# A nanobody against an Amoebophrya ubiquitin-like protein

The surface covered by the nanobody comprised several β-strands, a neighbouring helix and nearby loops of a ubiquitin-like domain-containing protein from an unclassified Amoebophrya. The sequence used may represent one domain of that protein.

Target sequence: MPPKEAKVHPAAVPPLVVFVINAKTGATVWAEISTKVLVARLKRVVELQTGIPPKDMMLVNKGEALIDDKLIGDSRIDPFSTIMMLDGRDIPENPGGDEEAAAEEKK

Starting nanobody: QVKLEESGGGLVQAGGSLRLSCAASERISSNSRMAWFRQAPGAEREFVAVISWGDGSTYYADSVKGRFTISRDNAKVTVYLQMNNLKREDTAVYFCAVFERVDDSGISLYLSYWGQGTQVTVSS

Here is the predicted structure of the unmutated complex.
């Protein structure tokens, strides 16, 4: 019987630990994230804690912006590295409903 | 909001030892992590060591393994960094941080609170 208590979990992918730092304020978030989730998902979770909407959030790793539709595992992120978070200052006007924007239209 | 009070920095000769302490102003949860980072002049802040508050498990940067030991005193809400066999490259401002877990779906996210830092200088 081999020795026990190697932390071997073949069904689980070890999480990637990253630090997300707000470039303006220096506030830092520790994220333990599966390599099997999208960057877009990371942005939404960071929004819950920072209040920066994902549409205004750019995550930069080693000078390159992370792409929403890529997996974390495909984004070339080293463990325990710093990802810079930038606030783009754009605020969406109207995310609700697919009604035409009445204020924008004329007759 | 938790406040962190660091102490124990100073000047030490190469090969010497130093112990840093960091006390938190209030209780932290068993899901939290306390960590040490350091930053040398002109360098990025880098991870040094972390301890999980609940089970005491630890993780170390490769550059300090075997020389540094992180430990905790739960009752005093205090983390320590015992630094042995110090080298000149260990010279930096050392920062204590607490990372408190927040509930979310699918990603474990921790918010950080930082001390002001304490200078460690290793001389010949």
């Amino acid at each position: 019987m081999p020795p026990k208590e190697a932390k071997v979990h073949p069904a689980a992918v070890p999480p990637l630990v990253v630090f997300v730092i707000n470039a303006k304020t220096g506030a830092t978030v520790w994220a333990e994230i599966s390599t099997k989730v999208l960057v877009a998902r990371l942005k939404r979770v960071v929004e819950l804690q920072t209040g920066i909407p994902p549409k205004d959030m750019m995550l930069v790793n080693k000078g390159e912006a992370l792409i929403d539709d890529k997996l974390i595992g495909d984004s070339r992120i080293d463990p325990f590295s710093t990802i810079m978070m930038l606030d783009g200052r754009d605020i969406p006007e109207n995310p609700g409903g697919d009604e035409e924007a009445a204020a924008e239209e004329k007759k | 909001q938790v406040k962190l009070e660091e102490s124990g920095g100073g000047l030490v000769q190469a090969g010497g030892s130093l112990r840093l302490s960091c006390a938190a102003s209030e209780r932290i949860s068993s899901n939290s992590r306390m960590a040490w980072f350091r930053q040398a002049p002109g360098a990025e802040r880098e991870f040094v060591a972390v301890i999980s508050w609940g089970d005491g498990s630890t993780y170390y940067a490769d550059s300090v393994k075997g020389r540094f030991t992180i430990s905790r005193d739960n009752a005093k809400v205090t983390v320590y960094l015992q630094m042995n066999n110090l080298k000149r490259e260990d010279t930096a401002v050392y920062f204590c941080a607490v990372f408190e877990r927040v509930d979310d779906s699918g990603i474990s996210l921790y918010l950080s609170y930082w001390g002001q830092g304490t200078q460690v200088t290793v001389s010949s």

All structures, and the direction of every change in binding, came from computation and were not checked by experiment. Each variant was compared with the baseline, meaning the best design up to that point. Residues belong to the nanobody unless assigned to the target, and numbering is sequential along each chain rather than by an antibody scheme.

## CDR2 and CDR3 at the strands and helix

Y59Q was expected to leave binding about the same. The starting design could not be placed reliably on the target. In the variant, Gln59 of CDR2 lay against target Phe80, but this brought no clear advantage and was not kept.

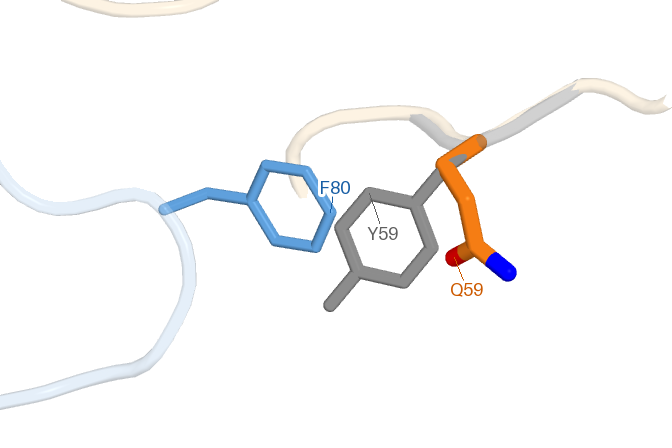
Y59Q near target Phe80, with the old binder overlaid on the new pose, the old side chain gray, the new one orange and target residues blue. These views use one predicted model apiece and draw its polar contacts as dashes; the description keeps to bonds found in a majority of the models.

Y110W, in CDR3, was also predicted to make little difference. The binding pose was uncertain with either aromatic residue, leaving no contacts to interpret, and the starting design remained the baseline.

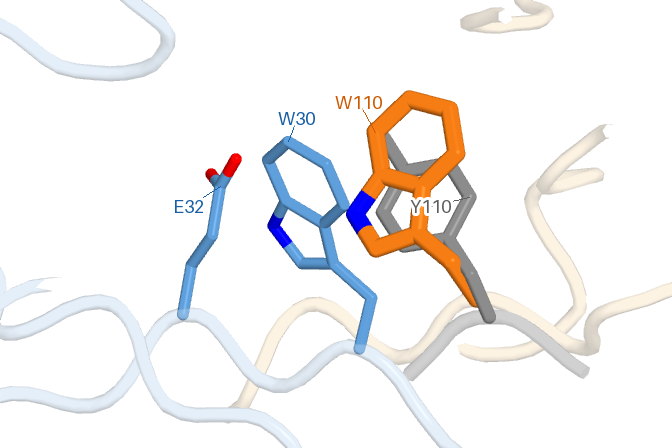
Y110W beside target Trp30 and Glu32.

G106D was expected to help and became the baseline. The nanobody now had a defined pose, in which Asp106 of CDR3 formed a salt bridge with Arg41 on the target helix. Glycine has no side chain to offer there, so the new charge pair plausibly anchored the loop.

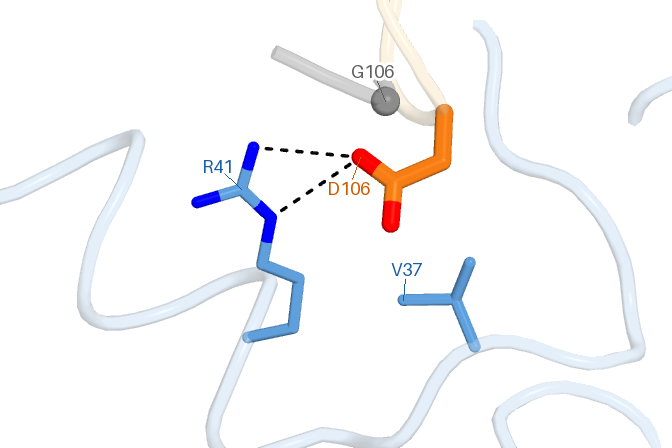
G106D with target Val37 and Arg41.

## Around target Trp30 and Glu32

The CDR2 pair S52Y/Y59T was predicted to help, and both mutations were carried forward. Ser52 had made no consistent contact, whereas Tyr52 reached target Trp30, whose broad indole ring suits an aromatic partner. Position 59 rested against target Phe80 as either tyrosine or threonine. The added ring contact seemed the likelier source of the gain, although this variant did not separate the two mutations.

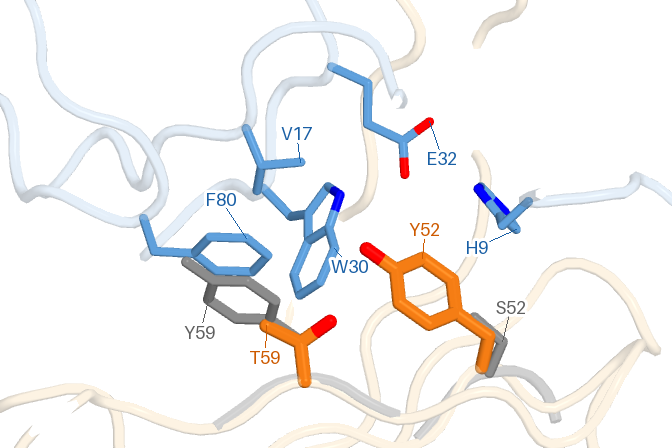
S52Y/Y59T near target Trp30 and Phe80, with the old binder overlaid on the new pose.

R33Y/Y52R was expected to hurt badly. In the baseline, Arg33 of CDR1 lay against target Trp30 and formed a salt bridge with target Glu32, while Tyr52 touched the same tryptophan. Exchanging the two residues left no reliable pose, suggesting that the placement of the charge and the ring mattered.

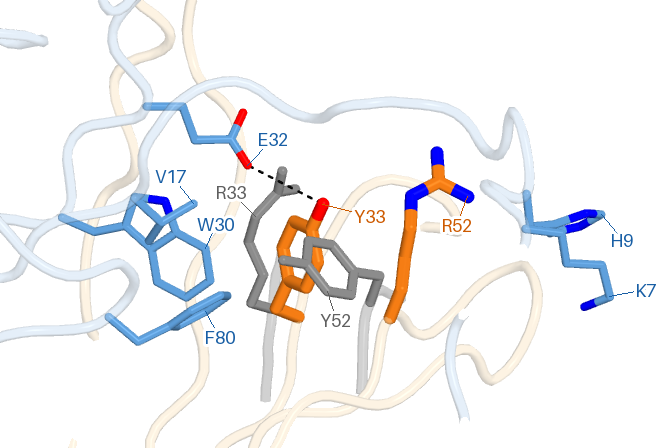
R33Y/Y52R with target residues including Trp30 and Glu32.

For N31R, no real change in binding was predicted. Neither asparagine nor arginine at this CDR1 position engaged the target steadily, so the added charge apparently found no partner. Asn31 stayed.

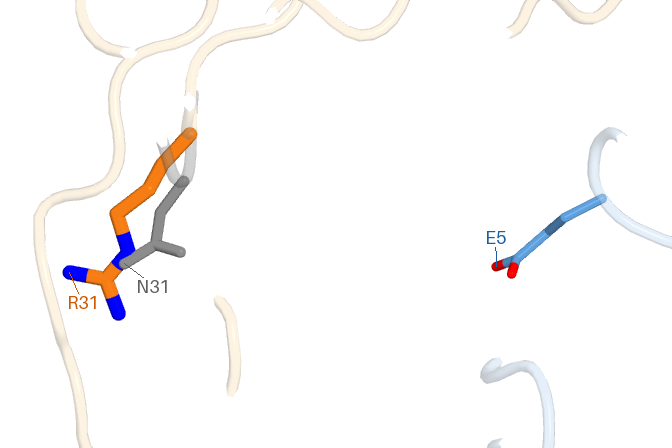
N31R with target Glu5.

R33E was expected to hurt. Glu33 still touched target Trp30, but the salt bridge to target Glu32 was gone. Replacing an attractive pair with two nearby negative charges probably accounted for the loss.

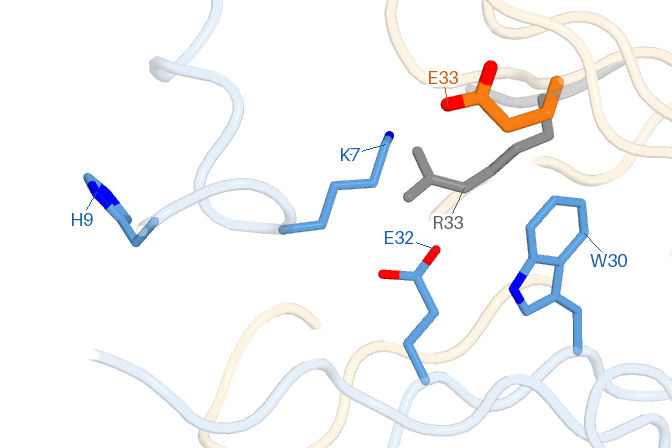
R33E among target Lys7, His9, Trp30 and Glu32.

Y110L was likewise predicted to hurt. Tyr110 had made a backbone-to-backbone hydrogen bond with target Trp30 and packed against both that residue and target Glu32. With leucine the pose became uncertain, perhaps because a shorter, branched side chain could not cover the strand as a flat ring did.

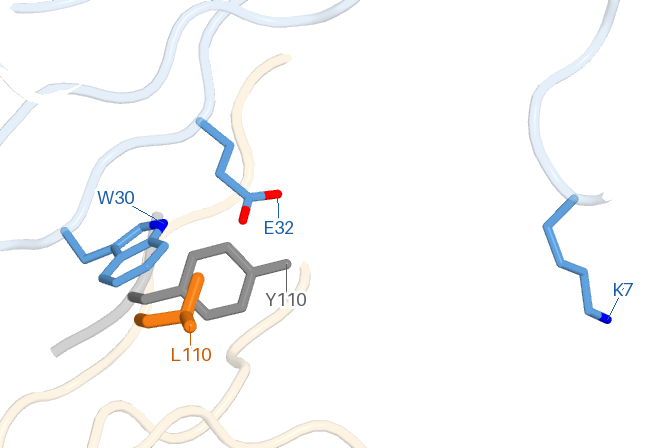
Y110L near target Lys7, Trp30 and Glu32.

## CDR3 along the strand and helix

S112G was expected to help greatly, and it joined the baseline. Ser112 had packed against target Thr28 and hydrogen-bonded to its backbone through both main chain and side chain. Gly112 kept only the main-chain bond. Contacts of Phe99 with target Phe19 and of Leu111 with target Gln49 also disappeared, so the contacts did not explain the gain. Glycine's backbone freedom may have let CDR3 settle along the strand with less strain.

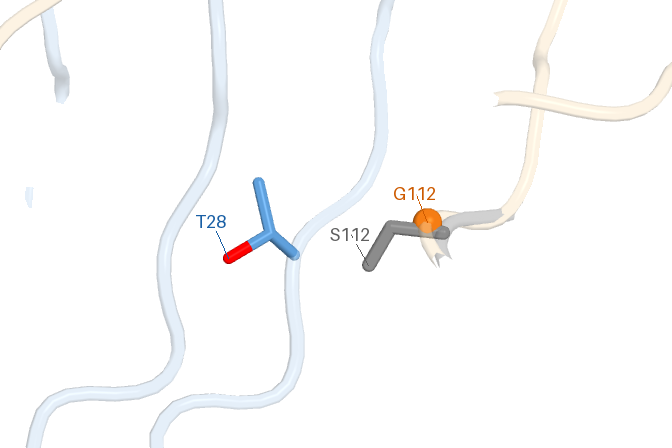
S112G beside target Thr28.

T59W/V102S was predicted to hurt severely. Trp59 kept the contact that threonine had made with target Phe80, but Ser102 in CDR3 only grazed target Gln49, against which valine had packed. Framework Arg45 lost its backbone hydrogen bond to target Thr82. New contacts of Phe99 with target Phe19 and Val29, and of Leu111 with target Gln49, did not compensate. Either the bulk at 59 or the reduced packing at 102 could have been responsible.

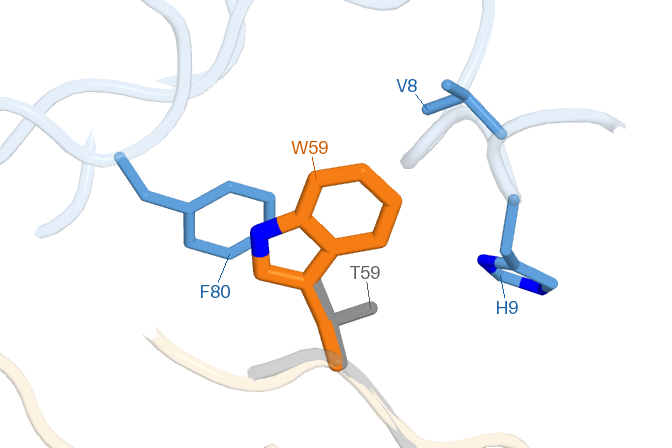
T59W with target Val8, His9 and Phe80.

With I107V/L111Y, binding was expected to stay much the same, and the baseline was retained. Ile107 had touched target Ile33, Arg41, Leu42 and Val45, of which the shorter valine reached only Val45. Leu111 had brushed target Thr28 and Val29, and tyrosine extended that light contact to target Ala27 and Gln49. Both mutations may have been tolerated, or their effects may have cancelled.

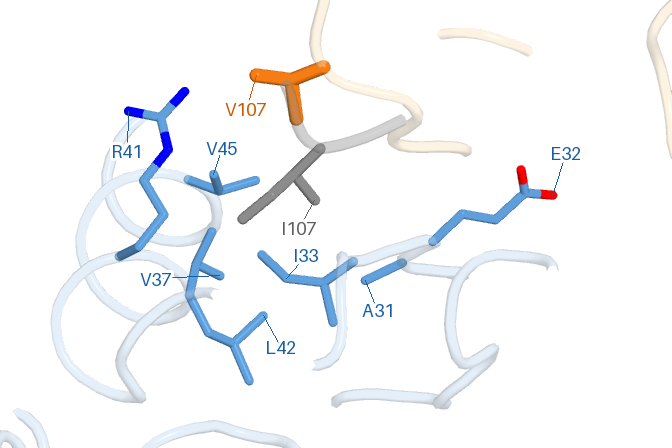
I107V with target residues including Ile33, Arg41, Leu42 and Val45.

## Side chains over target Trp30 and its neighbours

R33F was expected to hurt considerably. Phe33 lay against target Trp30 and Lys7 but could not replace the salt bridge to target Glu32. Tyr52 also left target Trp30 and framework Glu44 left target Met84, although Phe99 gained target Phe19. Arginine seemed to suit this site because it supplied both packing and a complementary charge.

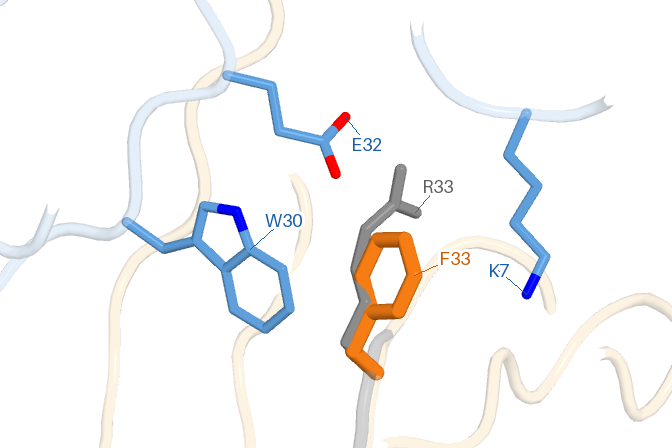
R33F near target Lys7, Trp30 and Glu32, with the old binder overlaid on the new pose.

T58G/L109W, too, was predicted to hurt badly. Thr58 in CDR2 had no stable contact, while Gly58 made backbone hydrogen bonds with target Lys7 and His9. Leu109 in CDR3 had fitted between Ala31 on the target strand and Val45 and Gln49 on the target helix. Tryptophan kept the helix contacts but traded target Ala31 for Val29. Meanwhile, Val102 lost target Gln49 and Phe99 gained target Phe19. The large ring may have crowded this groove, though a cost from glycine could not be excluded.

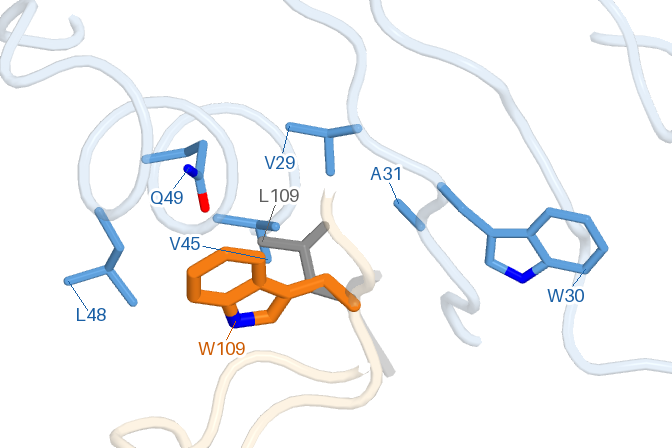
L109W with target residues including Val29, Ala31, Val45 and Gln49.

On its own, F99L was expected to hurt greatly. Phe99 in CDR3 had spanned target Thr28 and Trp30, whereas leucine reached only the tryptophan. Arg33 and Tyr52 both lost contact with target Trp30, while framework Phe37 gained it. The phenyl ring therefore appeared to organize the surrounding side chains as well as making its own contacts.

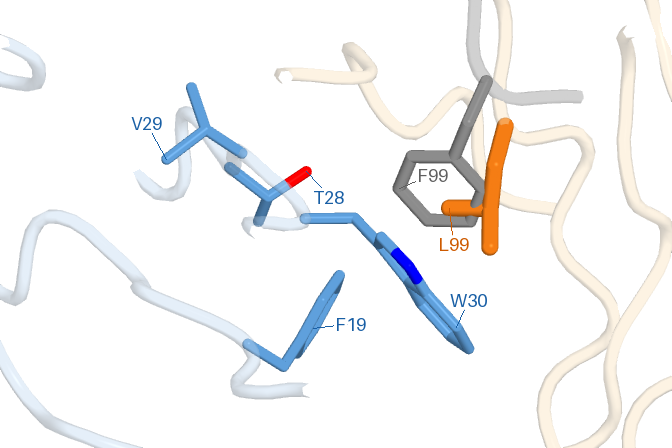
F99L among target Phe19, Thr28, Val29 and Trp30.

Y110D was predicted to hurt sharply. The backbone hydrogen bond to target Trp30 survived, but packing against target Trp30 and Glu32 did not. Tyr52, Phe99 and Val102 lost contact with target Trp30, Thr28 and Gln49, respectively. A new backbone bond from Asp106 to target Ser34 and a contact between Leu109 and target Val46 did not make up the difference. As with Y110L, losing the ring was a likely cause, here perhaps compounded by repulsion from target Glu32.

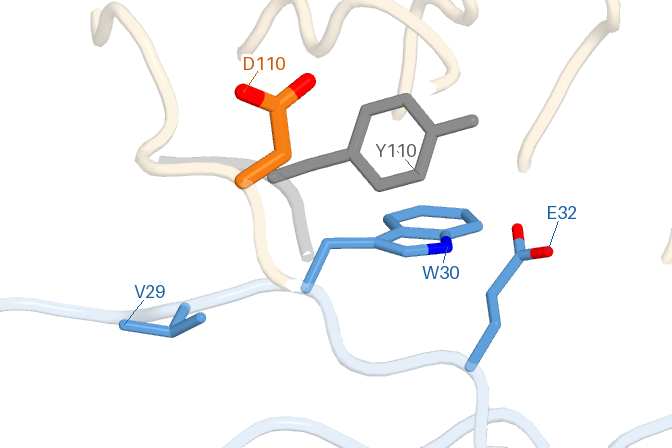
Y110D beside target Val29, Trp30 and Glu32.

## The CDR3 strand pairing and the CDR2 flank

S108T was expected to be roughly neutral and was not adopted. Threonine preserved serine's backbone hydrogen bond with target Glu32 but no longer packed against that residue, while Leu111 gained contact with target Gln49. Either small hydroxyl side chain seemed compatible with the backbone pairing.

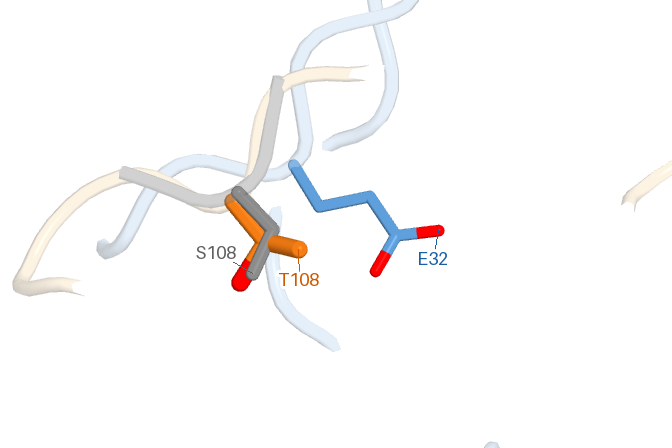
S108T beside target Glu32.

Little change was predicted for T58Q. Neither threonine nor the longer glutamine held a lasting contact with the target, and Thr58 stayed.

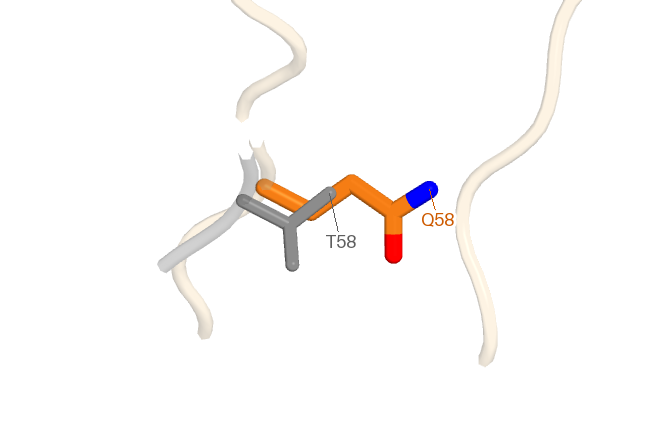
T58Q, with no target residue close enough to be drawn.

S108L was expected to hurt. Like serine, leucine packed against target Glu32 and made the backbone hydrogen bond, so the contacts offered no explanation. A larger, nonpolar group may have suited this acidic neighbour less well than serine or threonine did.

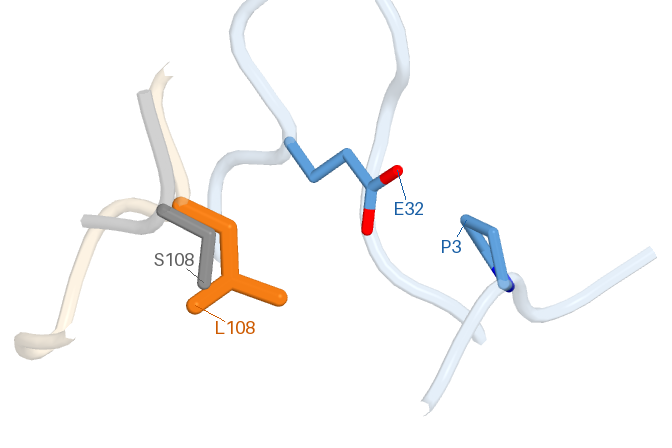
S108L with target Pro3 and Glu32.

Y52V was also predicted to hurt. Valine lost the tyrosine's contact with target Trp30 and found no steady replacement. Arg45 lost its backbone hydrogen bond to target Thr82, while Phe99 gained target Phe19. This single mutation supported the inference that Tyr52 contributed by reaching the tryptophan.

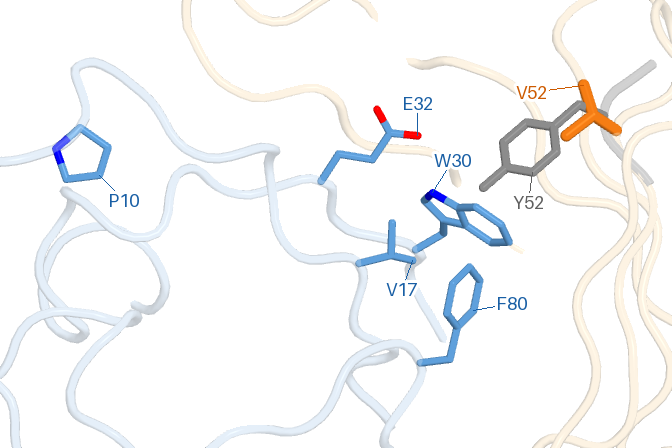
Y52V with target residues including Val17, Trp30 and Phe80.

## The whole interface

The best design carried S52Y/Y59T/G106D/S112G. Together these mutations were expected to help greatly relative to the start, although the modelled interface was only moderately confident.

Final nanobody: QVKLEESGGGLVQAGGSLRLSCAASERISSNSRMAWFRQAPGAEREFVAVIYWGDGSTTYADSVKGRFTISRDNAKVTVYLQMNNLKREDTAVYFCAVFERVDDSDISLYLGYWGQGTQVTVSS

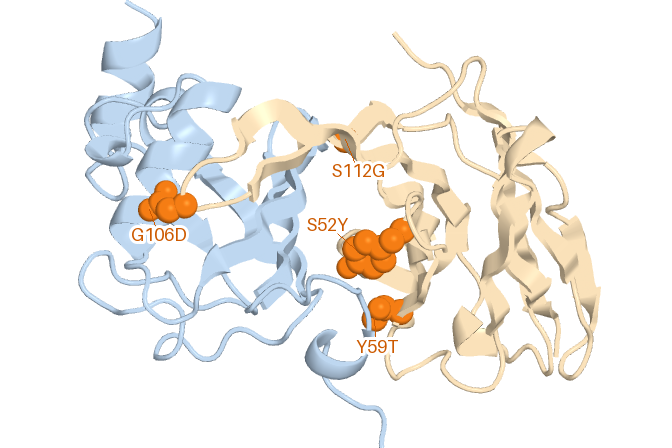
The final complex, with the target pale blue, the binder pale orange and side chains that differ from the start as orange spheres.

The predictions favored a binder that surrounded target Trp30 with aromatic rings at 52, 99 and 110, alongside Val50 and an arginine at 33 that also paired with target Glu32. CDR3 ran along that target strand through backbone hydrogen bonds at 108, 110 and 112, with serine or threonine preferred at 108 and glycine at 112.

At the target helix, the favored design placed an aspartate at 106 opposite target Arg41, with medium-sized hydrophobic residues at 102, 107 and 109, although those three were changed only alongside other positions. Thr59 and framework Phe37 and Phe47 covered the patch formed by target Phe19 and Phe80, but the framework was never varied.

The predictions disfavored replacing Arg33, removing the rings around target Trp30 and putting leucine at 108. Less certainly, they argued against tryptophan at 59 or 109 and serine at 102. Additional contacts alone were no sign of better predicted binding.